Designing a minibinder against cytoplasmic dynein light chain 1

Target, cytoplasmic dynein light chain 1: MVDRKAVIKNADMSDDMQQDAIDCATQALEKYNIEKDIAAYIKKEFDKKYNPTWHCIVGRNFGSYVTHETKHFIYFYLGQVAILLFKSG

Starting minibinder: SEEIEEVELQMDENTKIASMRVGKDRVLWIIYNANGASEKQKKIGEKAFKFFAKKMKEVGGSEKKLKELFDEAGEILKKDFDEEDVKEFLKKFQ

Co-folded model of the target and the binder:
């Protein structure tokens, strides 16, 4: 059994939306093994529920700079996988 | 008012984040996940993020100044680290 502990490293996001991000990422990891597919799943779900345009990075050893809308940014781990999710535009 | 916009810097072994508010409704984040990075890359990241935190106020919301920040970071980092290692690090942000 893979143990996936959620650890929020930084968030500018409502508590309900943070939980949705964790739940959505959990579902993505159950469904997909490739980080790009996991990221695409999360982005698509958030575009549907919270309107475009969301961007998601899943993996490790990455850099990013973003200017995001306030209250629409989360960076968290689910197990050993880092997930960056934010709305821009 | 004489309030100064604050840059927040968070650094631990596997995460480096520099952030600041940009106007009323946006936030600029520079973020590095260092999981799986070599020790050299982690050291470069540490110095890079101290530099980002020092200079981010000058960027504001300007995409041009943000690109200039990364160019300047490259020049500063090359003083202490091999050019190829610096290029590898900065490539992660492209």
């Amino acid at each position: 059994m893979v143990d996936r502990k959620a650890v929020i490293k930084n968030a500018d996001m409502s508590d309900d939306m943070q939980q949705d991000a964790i739940d959505c990422a959990t579902q993505a990891l159950e469904k997909y093994n490739i980080e790009k597919d996991i990221a695409a799943y999360i982005k698509k779900e958030f575009d549907k529920k919270y309107n475009p345009t969301w961007h998601c990075i899943v993996g490790r050893n990455f850099g990013s700079y973003v200017t995001h809308e306030t209250k629409h940014f989360i960076y968290f781990y689910l197990g050993q996988v880092a997930i960056l999710l934010f709305k821009s535009g | 008012s004489e309030e100064i916009e604050e840059v927040e810097l968070q650094m631990d072994e596997n995460t480096k984040i520099a952030s600041m508010r940009v106007g009323k409704d946006r936030v600029l984040w520079i973020i590095y996940n260092a999981n799986g990075a070599s020790e050299k890359q982690k050291k470069i990241g540490e110095k890079a993020f101290k530099f980002f935190a020092k200079k981010m106020k000058e960027v504001g919301g300007s995409e041009k100044k943000l690109k200039e920040l990364f160019d300047e970071a490259g020049e500063i980092l090359k003083k202490d680290f091999d050019e190829e290692d610096v290029k590898e690090f900065l490539k992660k942000f492209q």

Every structure and outcome here is computed, and none has been confirmed by experiment.

1. What does F93M do in the binder's third helix? Result: a predicted loss. Phe93 rests against target Gly63, Ser64 and Tyr65, whereas methionine reaches only Gly63. A broad ring probably covers this stretch of strand better than a flexible chain. The starting design remains the running best.

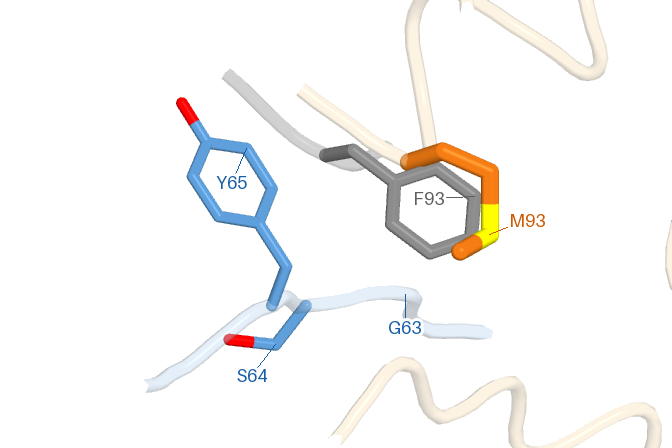
F93M, with the old side chain gray, the new one orange, and target Gly63, Ser64 and Tyr65 blue. Only one of the repeated predictions is pictured each time, with dashes for its possible hydrogen bonds; only those that persist from model to model count as bonds in the text.

2. What about reversing the neighboring charge with K92E? Result: a large predicted loss, so lysine stays. Glutamate keeps the backbone hydrogen bond to target Gly63 but stops packing against Asn61, and binder Thr15 and Ile17 lose contacts too. Negative charge may suit this site poorly, though no lost salt bridge explains it.

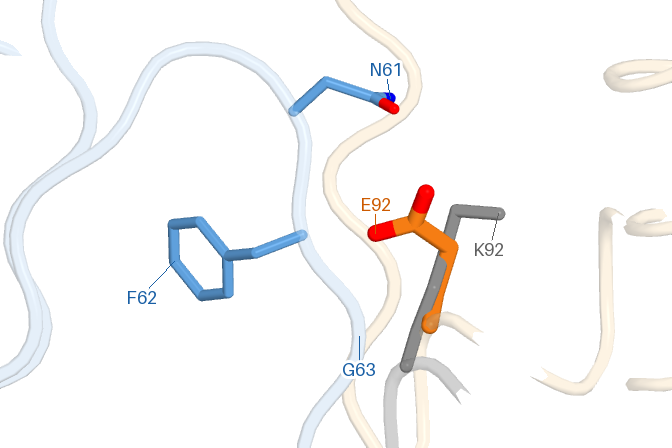
K92E beside target Asn61, Phe62 and Gly63.

3. How does R21K+A37I fare? Result: the pair is predicted to destabilize the complex and is dropped. Binder residue 21 loses its faint contact with target Thr70, while residue 37 still only grazes Asn61. Binder Asn33 also loses its backbone pairing with target Asn61, suggesting an indirect cost that neither swap can be singled out for.

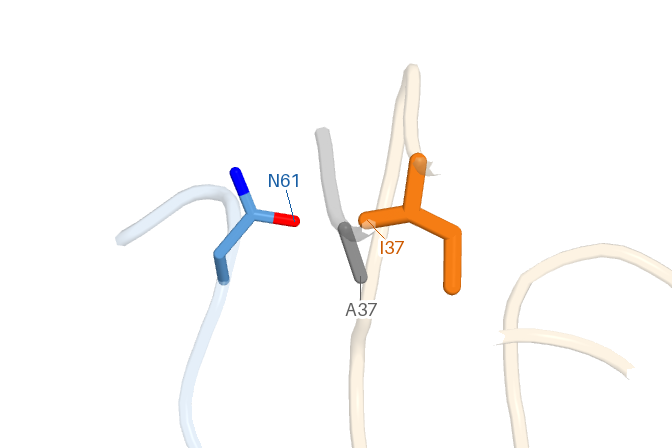
A37I beside target Asn61.

4. What follows from Y32F+K92Y? Result: this step is predicted to be strongly deleterious and is discarded. Beforehand, binder Tyr32 skims target residues 61 to 63, and binder Lys92 contacts Asn61 and Gly63. Afterward, the binder cannot be placed reliably, so contacts cannot explain the loss.

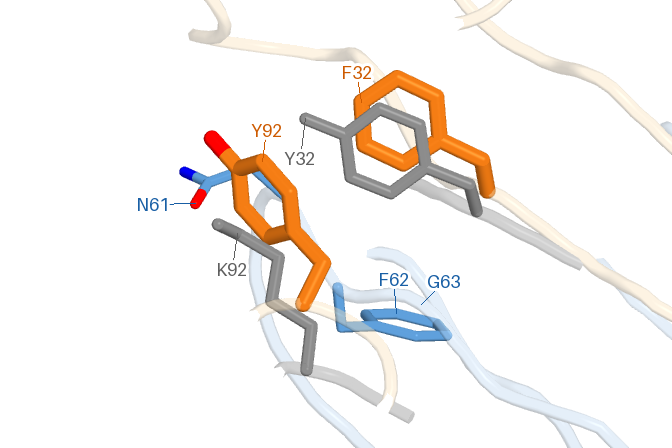
Y32F+K92Y with target Asn61, Phe62 and Gly63.

5. What does I17M do in the binder's second strand? Result: a predicted gain, giving a new running best. Methionine retains isoleucine's contacts with target Asn10 and Tyr75 and adds Phe73, which binder Ile31 now meets as well. The longer, unbranched chain seems to reach further across this aromatic patch.

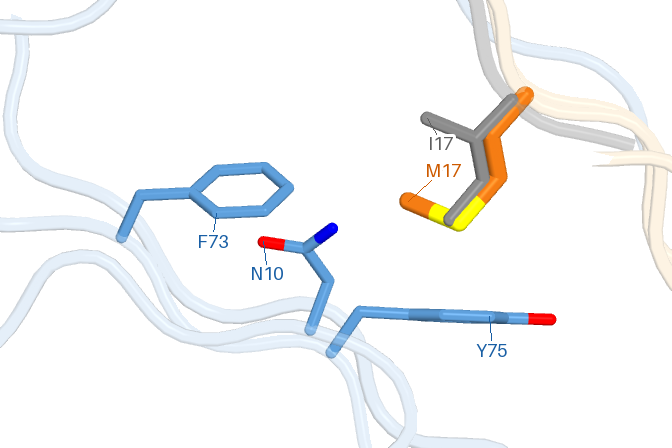
I17M with target Asn10, Phe73 and Tyr75.

6. And if I31V shortens a side chain in the third strand? Result: the swap is predicted to be neutral, and isoleucine stays. Valine gives up packing against target Phe73, Tyr75 and Leu84 but preserves the backbone hydrogen bond to Ser64. That pairing may matter more, or a new bond from binder Thr15 to target Tyr75 may compensate.

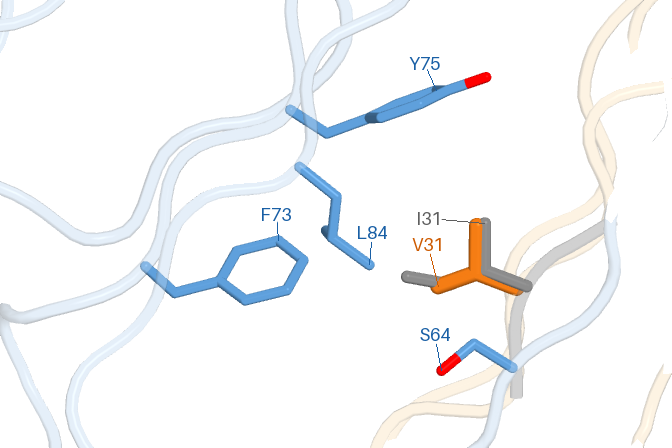
I31V with target Ser64, Phe73, Tyr75 and Leu84.

7. What comes of E63A+K92R? Result: essentially no predicted change, so neither swap is kept. Alanine removes a marginal contact with target Tyr65. Arginine reproduces lysine's contacts with target Asn61, Phe62 and Gly63, consistent with position 92 suiting a long, positive side chain.

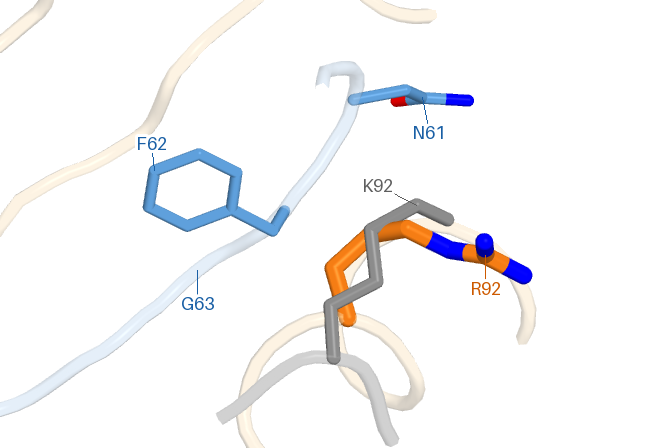
K92R with target Asn61, Phe62 and Gly63.

8. How does the third strand respond to I31P? Result: a large predicted loss, leaving the running best unchanged. Binder Ile31 pairs its backbone with target Ser64, but the variant yields no trustworthy arrangement to compare. Proline lacks an amide hydrogen and restricts the backbone, so it probably disrupts the pairing that valine preserves.

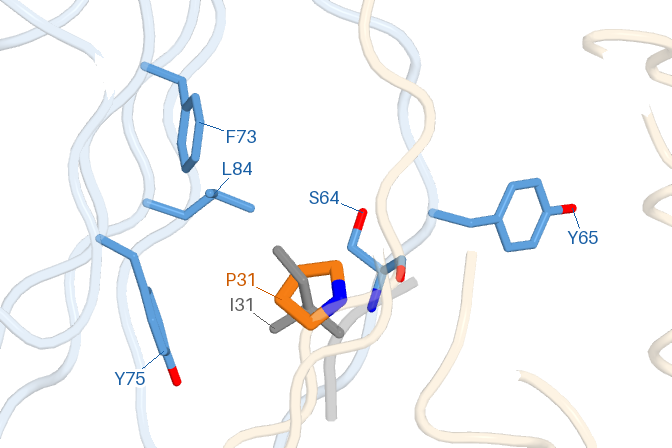
I31P with target Ser64, Tyr65, Phe73, Tyr75 and Leu84.

9. What happens when N35Q lengthens a loop side chain? Result: it is predicted to stabilize the complex and joins the running best. Glutamine keeps the backbone bond to target Asn61 and the packing against Tyr77. It trades a hydrogen bond to Tyr77 for one to the target's Gln80 backbone and also leans on Arg60, so extra reach plausibly helps.

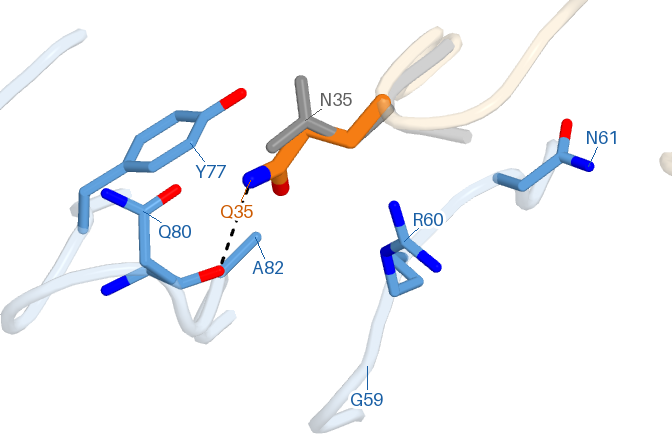
N35Q with target Arg60, Asn61, Tyr77 and Gln80.

10. Where does I30S+G36A lead? Result: to a predicted loss, and the pair is set aside. Both positions gain contact, binder Ser30 with target Tyr65 and binder Ala36 with target Arg60. However, binder Asn33 and Gln35 lose their backbone pairing with target Asn61, which may outweigh the additions.

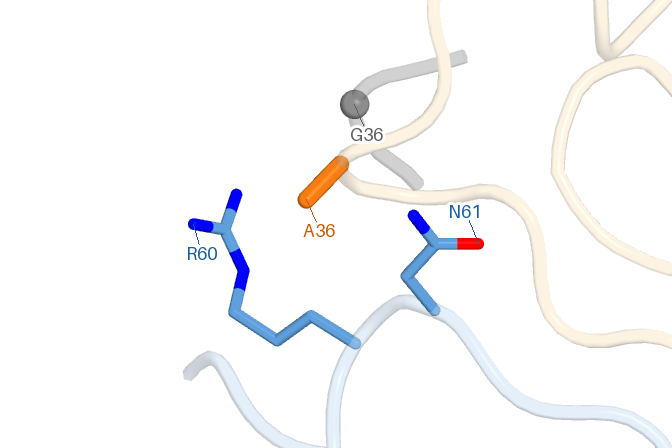
G36A beside target Arg60 and Asn61.

11. What is the effect of W29K in the third strand? Result: a large predicted gain, carried forward. Lysine keeps tryptophan's backbone bond to target Val66, its hydrogen bond to His68 and its packing against His68 and Phe73, while losing Asn10. Binder Thr15 gains a hydrogen bond to target Tyr75. A slimmer chain may fit more easily, but the contacts hardly explain the size of the gain.

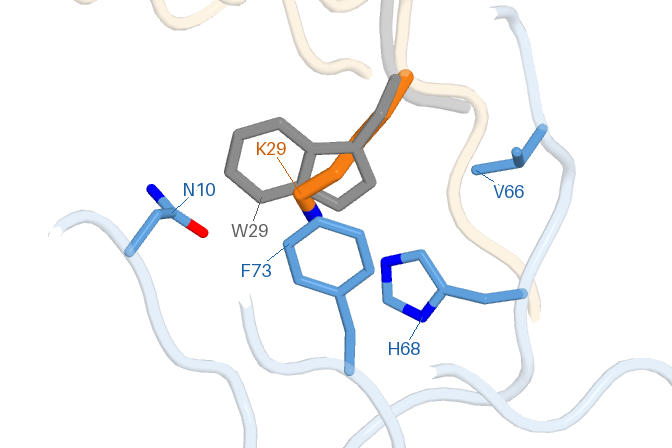
W29K with target Asn10, Val66, His68 and Phe73.

12. How about V27Y+N33W on the same strand? Result: the pair is predicted to be deleterious and is not retained. Binder Tyr27 adds contact with target Thr70. Binder Trp33 spreads over a surface including target Gly59, Tyr75 and Ala82, but sacrifices asparagine's hydrogen bonds to Asn61 and Tyr75. Bulk may be a poor substitute for those bonds, although neither swap is tested alone.

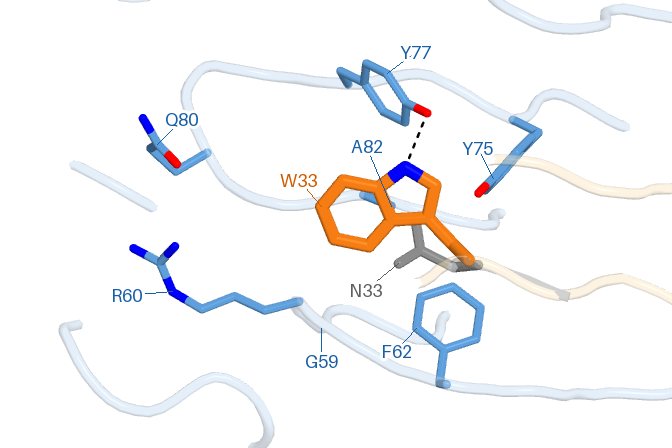
N33W with target Gly59, Arg60, Phe62, Tyr75, Tyr77 and Ala82.

13. What does removing a charge with D12Q do? Result: it is predicted to be neutral, and aspartate stays. The salt bridge from the binder's first strand to target Lys9 dwindles to a glancing contact. The bridge apparently contributes little, perhaps because water competes for both charges.

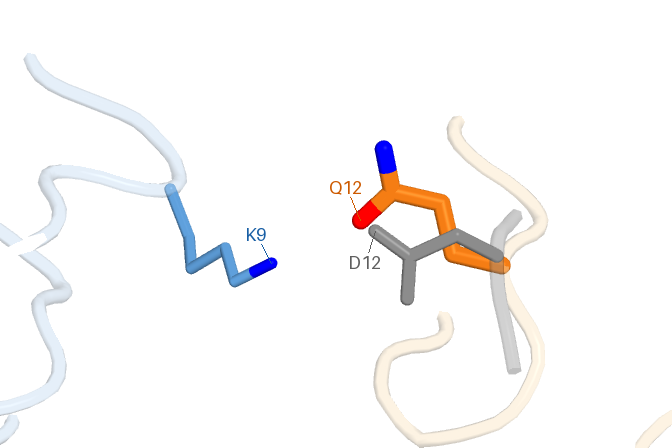
D12Q beside target Lys9.

14. How does Q10R+I31Y compare with the running best? Result: it is predicted to destabilize the complex greatly and is rejected. Arginine forfeits glutamine's hydrogen bonds to target Asn10 and the Lys9 backbone. Tyrosine still pairs with target Ser64 but loses packing against Tyr75 and Leu84, possibly because its ring is too large. Either swap could be responsible.

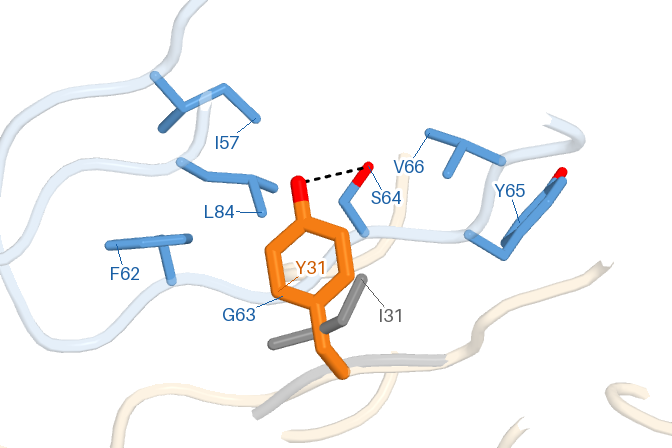
I31Y with target Phe62, Ser64, Val66 and Leu84.

15. What does a different ring, F93H, bring? Result: a predicted loss, so phenylalanine remains. Histidine leaves target Gly63 and Ser64 for Asn61 and Phe62, hydrogen bonding to Asn61, while binder Phe70 loses target Tyr65. As with methionine, poorer coverage around Ser64 may be the cost.

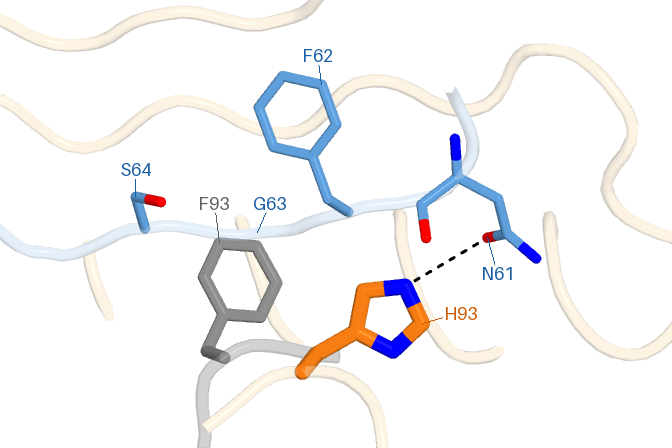
F93H with target Asn61, Phe62, Gly63 and Ser64.

16. What if D25G removes a loop side chain? Result: no appreciable predicted change, and the running best stands. Glycine makes the same backbone hydrogen bond to target Thr70 as aspartate, which probably explains why the side chain is dispensable.

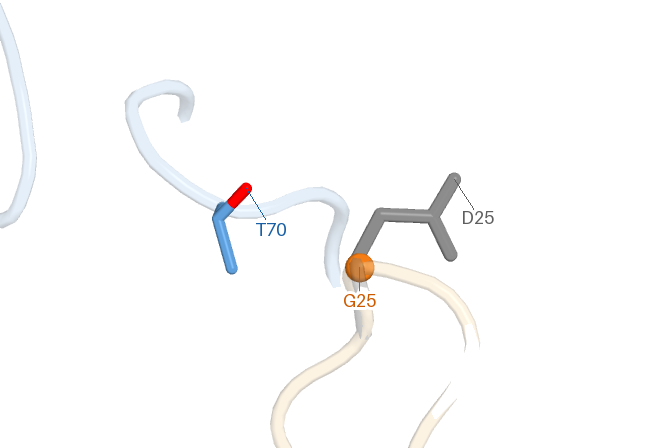
D25G beside target Thr70.

17. What do we get from D12E+F93Y? Result: the pair is predicted to be beneficial and is kept. Glutamate preserves the salt bridge to target Lys9, and tyrosine preserves packing against Gly63 and Ser64. Elsewhere, binder Thr15 and Glu63 gain hydrogen bonds to target Tyr77 and Tyr65, respectively, while binder Gln35 and Lys92 lose theirs to target Gln80 and Gly63. The benefit may come from this readjustment and cannot be assigned to one swap.

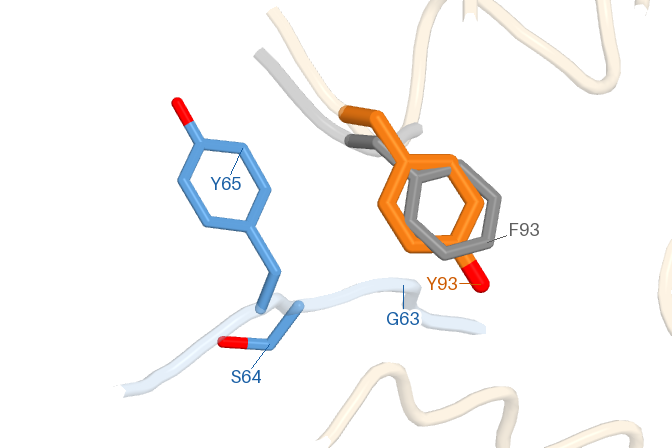
F93Y with target Gly63, Ser64 and Tyr65.

The overall best design carries D12E+I17M+W29K+N35Q+F93Y, a large predicted gain over the start: SEEIEEVELQMEENTKMASMRVGKDRVLKIIYNAQGASEKQKKIGEKAFKFFAKKMKEVGGSEKKLKELFDEAGEILKKDFDEEDVKEFLKKYQ

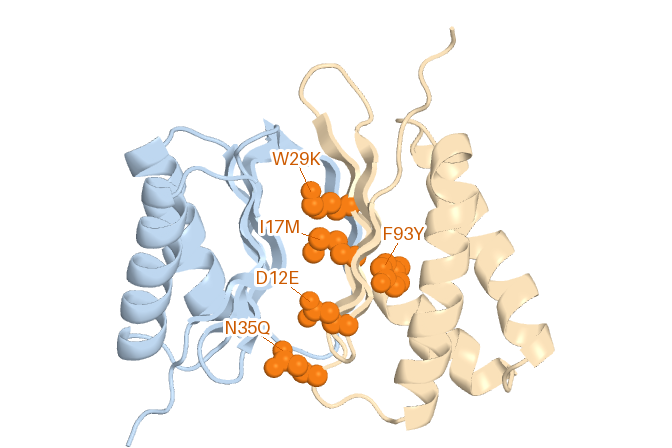
The final complex, with the target pale blue, the binder pale orange and side chains that differ from the start as orange spheres.

What, then, does this target want? The predictions favor a binder strand whose positions 27, 29, 31 and 33 pair backbones with target His68, Val66, Ser64 and Phe62. Along it, they favor lysine over tryptophan at 29 and isoleucine or valine at 31, and probably asparagine at 33. Elsewhere in the binder, they favor methionine at 17 against the target's aromatic patch, glutamine at 35, lysine or arginine at 92, and phenylalanine or tyrosine at 93. The charge at binder position 12 and the side chain at 25 appear to matter little.

The predictions disfavor proline at 31, glutamate at 92, and methionine or histidine at 93. Less certainly, because the evidence comes from paired swaps, they also argue against bulky rings at 31 or 33, losing binder Gln10's hydrogen bonds, and adding contacts at the expense of backbone pairing with target Asn61.